User: The target is the DUF6922 domain-containing protein from Candidatus Beckwithbacteria.

Target sequence: MIPKHLPKKFYKFFWDTPLEQLNLDTHRRYVAERLLENGNVESVVWLKKTFGKDFIIGIVKTSRSISRKTANFFHNIYNIPKEEILCFQEDFRQKHRQIWID

Starting minibinder: HFFFFNLNKKGLKFSSFEVIDEIASRGQNEEFIKELKKEVKKADTVKELIKLLIWLQLVLYLIIDPDEGNPEDKKLSDILEEQIDALTEILNQ

Expert: Every structure and binding effect discussed here is a computer prediction, not a measurement.

User: What does the binder mutation Q28V do?

Expert: The modelled interface improves, making this variant the current lead. In its loop, Q28 only grazes the target's N76 and I77, whereas valine settles against I77, and the binder's N29 gains contact with target N76. A small nonpolar side chain probably suits the greasy I77 better than a polar amide does.

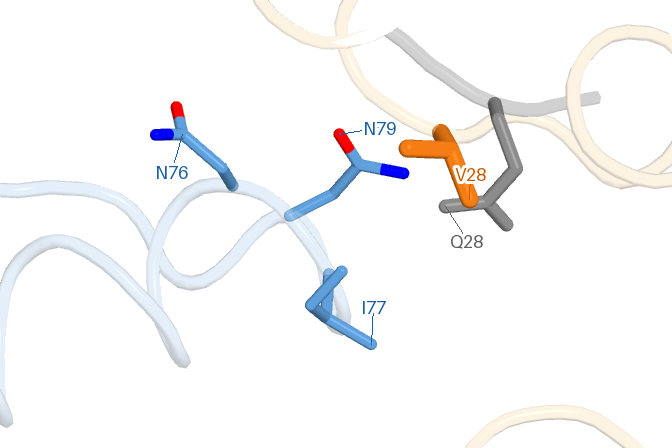
Q28V beside target N76, I77 and N79, with the old side chain in gray, the new one in orange and target residues in blue. Throughout, dashed lines are the polar contacts of just the one model drawn; the text counts only contacts that most of the models share.

User: What about I54L, in the binder's third helix?

Expert: The prediction is essentially level, so the lead keeps I54. Isoleucine and leucine both just brush the target's V41, and such a light contact seems indifferent to where the side chain branches.

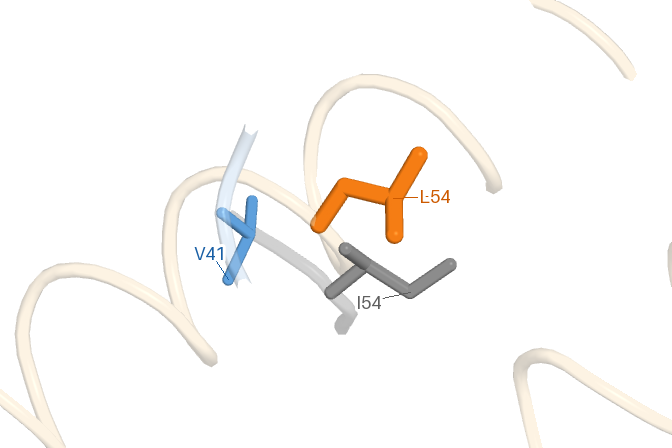
I54L shown with target V41.

User: How does N29D fare?

Expert: It comes out behind in the prediction and is dropped. Either loop residue rests against the target's N76 and shares a backbone-to-backbone hydrogen bond with it. The unchanged contacts don't explain the loss, though a negative charge may be unwelcome here.

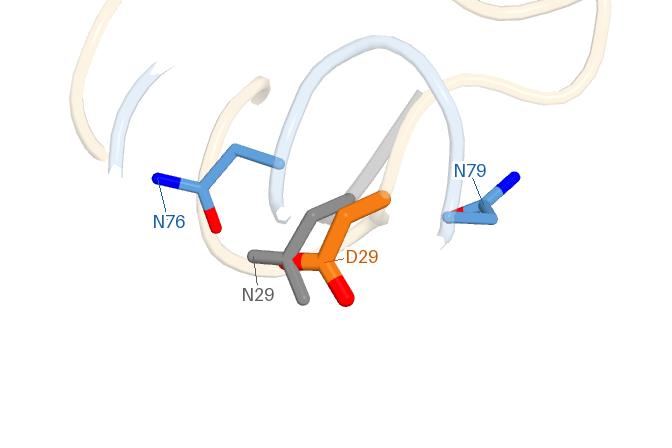
N29D shown with target N76 and N79.

User: And G27Q+I64H, a pair of loop mutations?

Expert: This variant is a far poorer predicted binder and is set aside. In the lead, the backbones of G27 and I64 hydrogen-bond to the target's N79 and K48, respectively. The variant cannot be placed reliably on the target. Glycine may permit a turn that glutamine cannot, or histidine may fit badly, but the two effects cannot be separated.

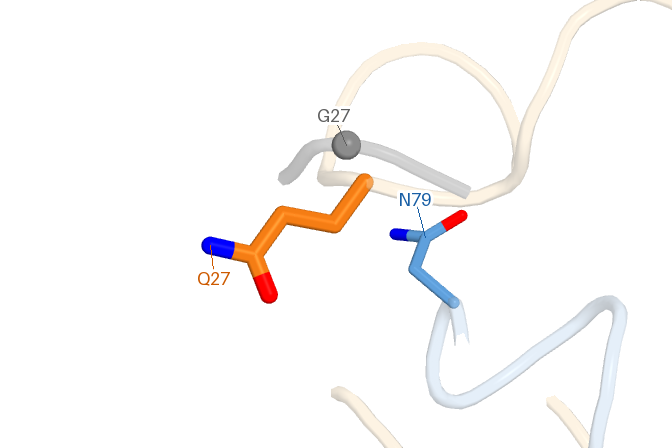
G27Q shown with target N79.

User: What happens with L58I, in the third helix?

Expert: It scores far below the current lead, so L58 stays. Leucine lies against a hydrophobic patch formed by the target's V41, V44 and F73, while isoleucine yields no dependable binding arrangement. The two are equal in size, so shape is the likely issue: isoleucine branches next to the backbone and is somewhat less comfortable in a helix.

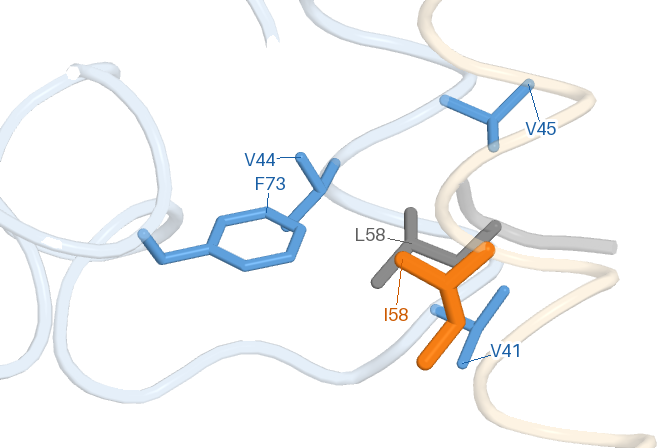
L58I shown with target V41, V44, V45 and F73.

User: How about F32L, in the second helix?

Expert: This is a better predicted binder and becomes the current lead. F32 touches the target's F73, N76 and I77, but leucine keeps only N76, and the binder's V59 also loses contact with I77. Those losses don't account for an improvement. Perhaps the smaller side chain lets the surrounding surfaces meet with less strain.

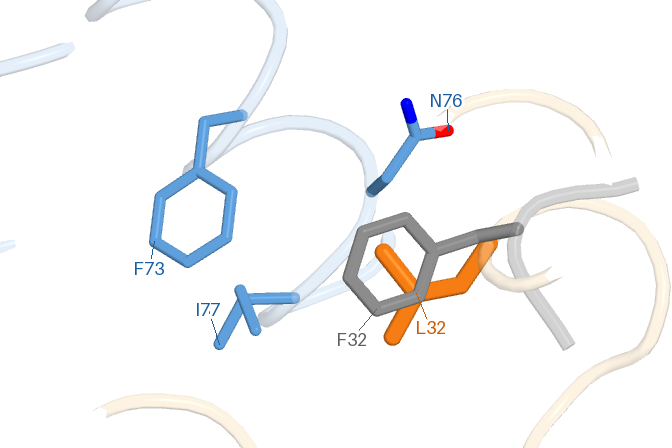
F32L shown with target F73, N76 and I77.

User: What does I63F do in the third helix?

Expert: The modelled interface deteriorates sharply, and the lead retains I63. Both side chains sit against the target's I77, so no lost contact explains the result. The rigid aromatic ring may be too bulky for the space that isoleucine occupies.

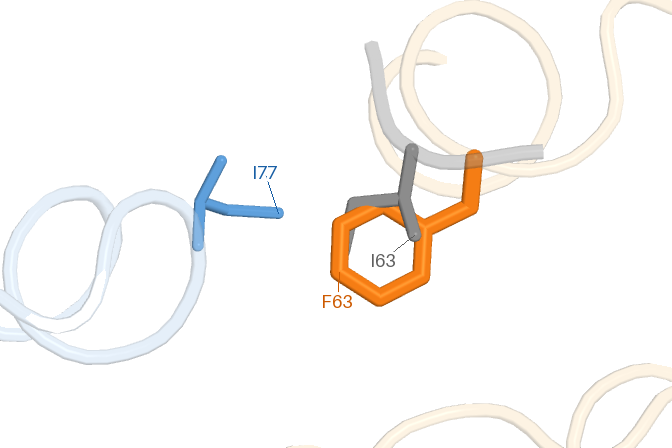
I63F shown with target I77.

User: What about E35H+L58D?

Expert: The pair falls far behind in the prediction and is discarded. E35, in the second helix, only skims the target's N72 and N76, while L58 covers the target's V41, V44 and F73. With both mutated, the model finds no trustworthy complex. Burying aspartate's charge against that nonpolar patch is the likelier cause, although E35H is not tested alone.

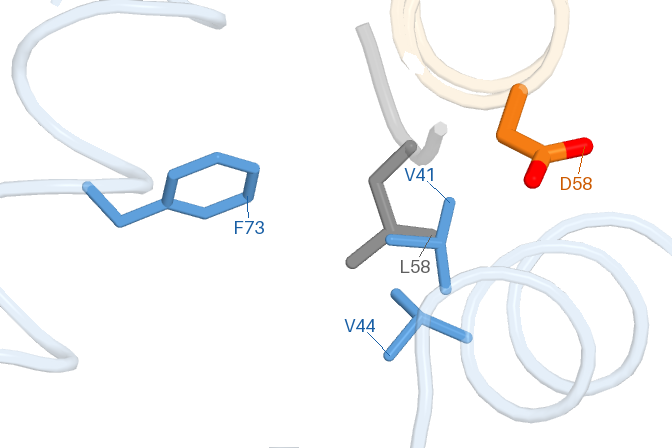
L58D shown with target V41, V44 and F73.

User: How does N29R+Y61F compare?

Expert: It scores above the current lead and replaces it. N29 by now only just reaches the target's N79. Arginine lies along the target's H75, N76 and N79, hydrogen-bonds to H75 and N79, and makes a backbone-to-backbone bond with N76. In the third helix, Y61 contacts the target's V41 and V45, whereas F61 keeps V45 and hydrogen-bonds through its backbone to target K48.

Elsewhere, the binder's V28 meets target I77, and its E31 hydrogen-bonds to target N72 and touches N76. Arginine's reach plausibly suits this polar edge, and phenylalanine the nonpolar V45, but neither mutation can be credited alone.

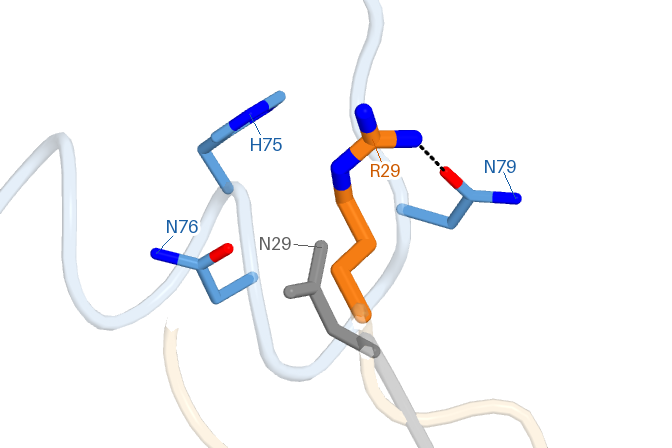
N29R shown with target H75, N76 and N79, the old binder overlaid on the new pose.

User: And D85E, in the fourth helix?

Expert: The variant comes out ahead in the prediction and is the new lead. Neither aspartate nor glutamate holds a steady contact with the target, but the binder shifts position. Its G27 gains a backbone hydrogen bond to target N79, F61 leans on target K48, and L62 meets target V44. Meanwhile, its V28 leaves target I77 and R29 lets go of target H75. The benefit appears indirect, perhaps because glutamate favors a helix more than aspartate does.

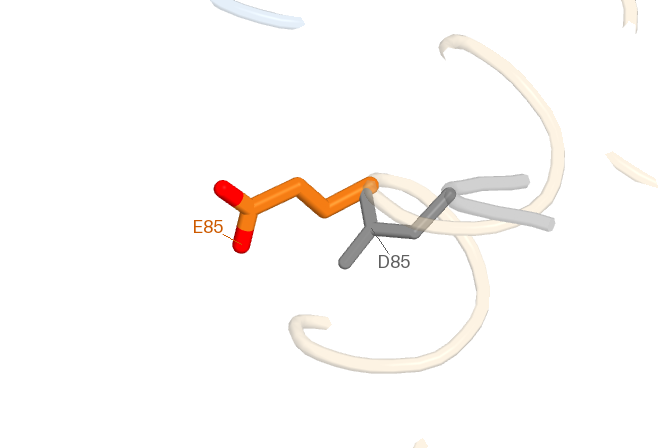
D85E with the old binder overlaid on the new pose and no target residue near enough to draw.

User: What comes of the charge reversal E68K?

Expert: It is a poorer predicted binder, so E68 stays. This loop glutamate sits near the target's similarly charged D54, and lysine removes that pairing without finding a steady partner. The binder's V28 and R29 regain target I77 and H75, but its G27, I54 and F61 lose their respective hydrogen bond to target N79 and packing against V41 and K48. Relieving an apparent repulsion is not enough here, possibly because the target's K48, K49 and K53 make the region unfriendly to another positive charge.

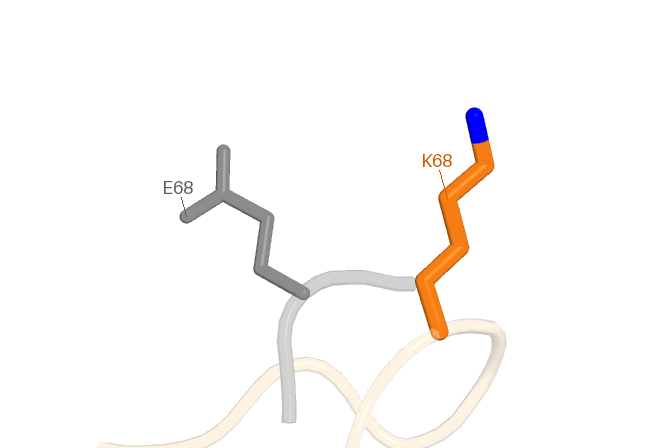
E68K with the old binder overlaid on the new pose and no target residue near enough to draw.

User: How does I63A fare?

Expert: It scores well below the current lead and is not kept. I63 presses against the target's I77 and makes a backbone hydrogen bond to target K53, whereas alanine loses that bond and hardly reaches I77. The binder's D65 moves away from target K53 and D54, and its E81 loses packing with target K49, although V28 and R29 again recover their contacts. Taken with I63F, this suggests that the position needs a medium-sized hydrophobic side chain.

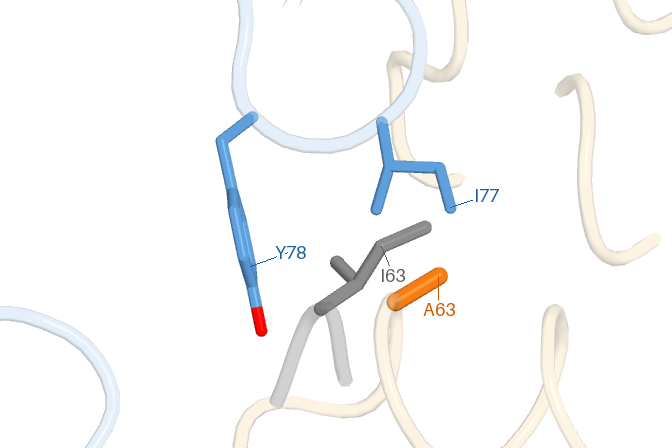
I63A shown with target I77 and Y78.

User: What about L58Y?

Expert: The modelled interface deteriorates greatly, and leucine stays. In the current lead, L58 rests only on the target's V41, while tyrosine extends to V44 and F73 as well. The other binder contacts change as they do with E68K, including the loss of packing by I54 and F61. The large ring may wedge its neighbors away from the target. Together with L58I, this points to a close requirement for leucine's shape.

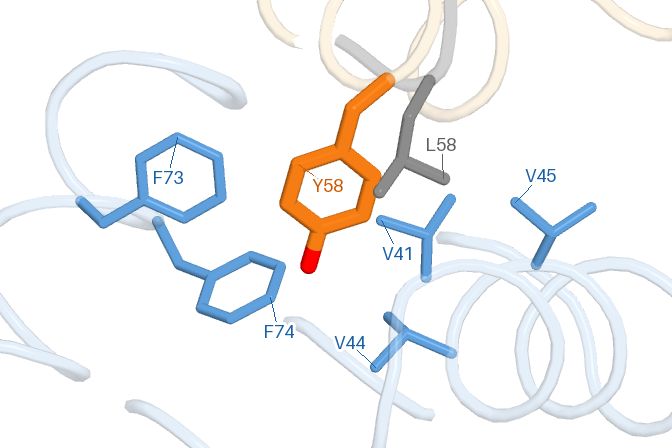
L58Y shown with target V41, V44, V45, F73 and F74.

User: What does P66A do in the loop after the third helix?

Expert: This variant lands far behind in the prediction, so the lead keeps P66. Proline only glances off the target's K48, and alanine has no lasting target contact. The binder shifts, with F61 losing both its packing and its backbone bond to target K48, and G27 losing its bond to target N79. In exchange, R29 bonds to the backbone of target N76, and L58 reaches target V44 and F73. Proline probably matters by holding the loop in shape.

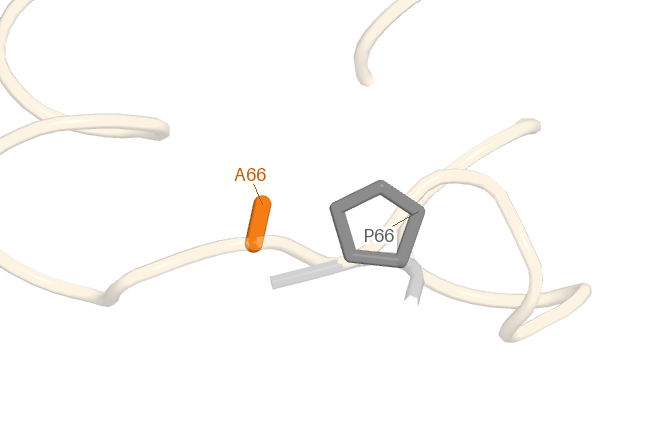
P66A with the old binder overlaid on the new pose and no target residue near enough to draw.

User: And I64V, in the same loop?

Expert: It scores about even with the current lead, which stays as it is. Both residues hydrogen-bond to the target's K48 through the backbone, so trimming the side chain by a carbon apparently costs little.

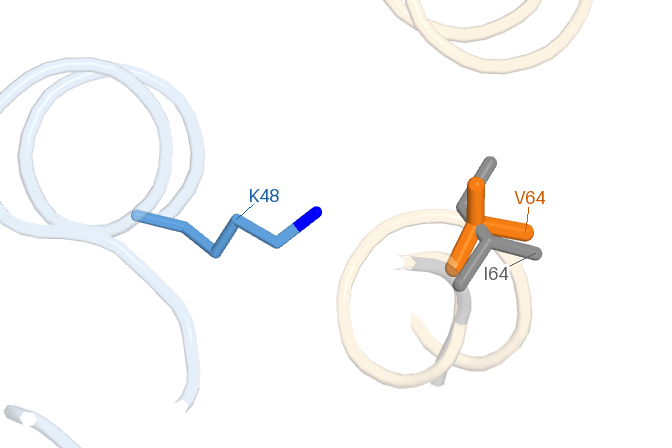
I64V shown with target K48.

User: How about L62R, in the third helix?

Expert: Arginine makes a much poorer predicted binder, and the mutation is dropped. L62 nestles among the target's V44, K48, F73 and I77, with a backbone hydrogen bond to target Y78. The variant has no reliably modelled position on the target. A long, positive side chain is probably a bad match for a mostly hydrophobic pocket bordered by lysine.

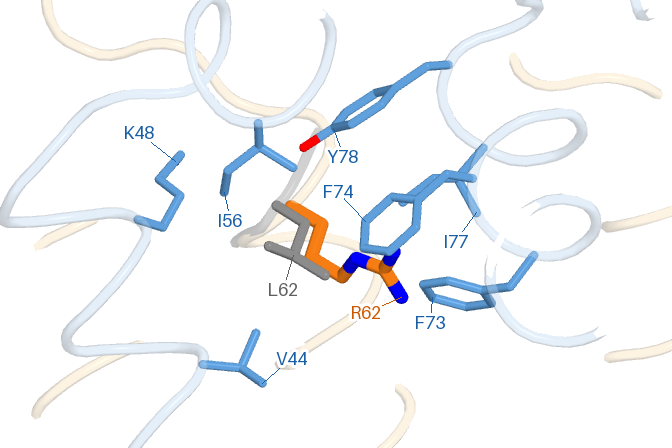
L62R shown with target V44, K48, F73, I77 and Y78, the variant overlaid on the earlier design's pose.

User: Which design is best overall?

Expert: The one carrying Q28V+N29R+F32L+Y61F+D85E. It is a far better predicted binder than the starting design, and its interface is modelled with confidence.

Its sequence is: HFFFFNLNKKGLKFSSFEVIDEIASRGVREELIKELKKEVKKADTVKELIKLLIWLQLVLFLIIDPDEGNPEDKKLSDILEEQIEALTEILNQ

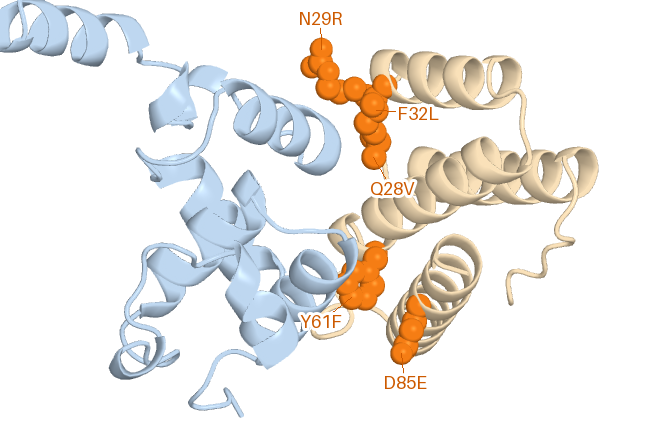
The final complex, with the target in pale blue, the binder in pale orange and side chains that differ from the start as orange spheres.

User: What does this target want from a binder?

Expert: The predictions favor a closely fitted hydrophobic helix laid across the target's V41, V44, V45, F73 and I77. On the binder, that means leucine at 58 and 62 and isoleucine at 63, supported by W55 and V59 against target F73, F61 against target V45 and K48, and I84 against target V45. Position 54 accepts isoleucine or leucine.

Polar contacts surround that core. The binder's backbone at 61 to 64 hydrogen-bonds to the target's K48, K53 and Y78, its G27 bonds to target N79, and its E81 forms a salt bridge with target K49. In the loop after the third helix, the predictions allow isoleucine or valine at 64 and prefer proline at 66 and glutamate at 68.

Toward the target's N76 edge, they favor valine at binder position 28 and leucine at 32. R29 helps only as tested together with F61, and the contacts of V28 and R29 come and go between models. Glutamate at 85 is preferred despite having no steady target contact.

The predictions argue against charged residues in the hydrophobic core, aromatic rings at 58 or 63, isoleucine at 58, alanine at 63 or 66, aspartate at 29 and lysine at 68. Throughout, the fit of a side chain appears to matter more than how much of the target it touches.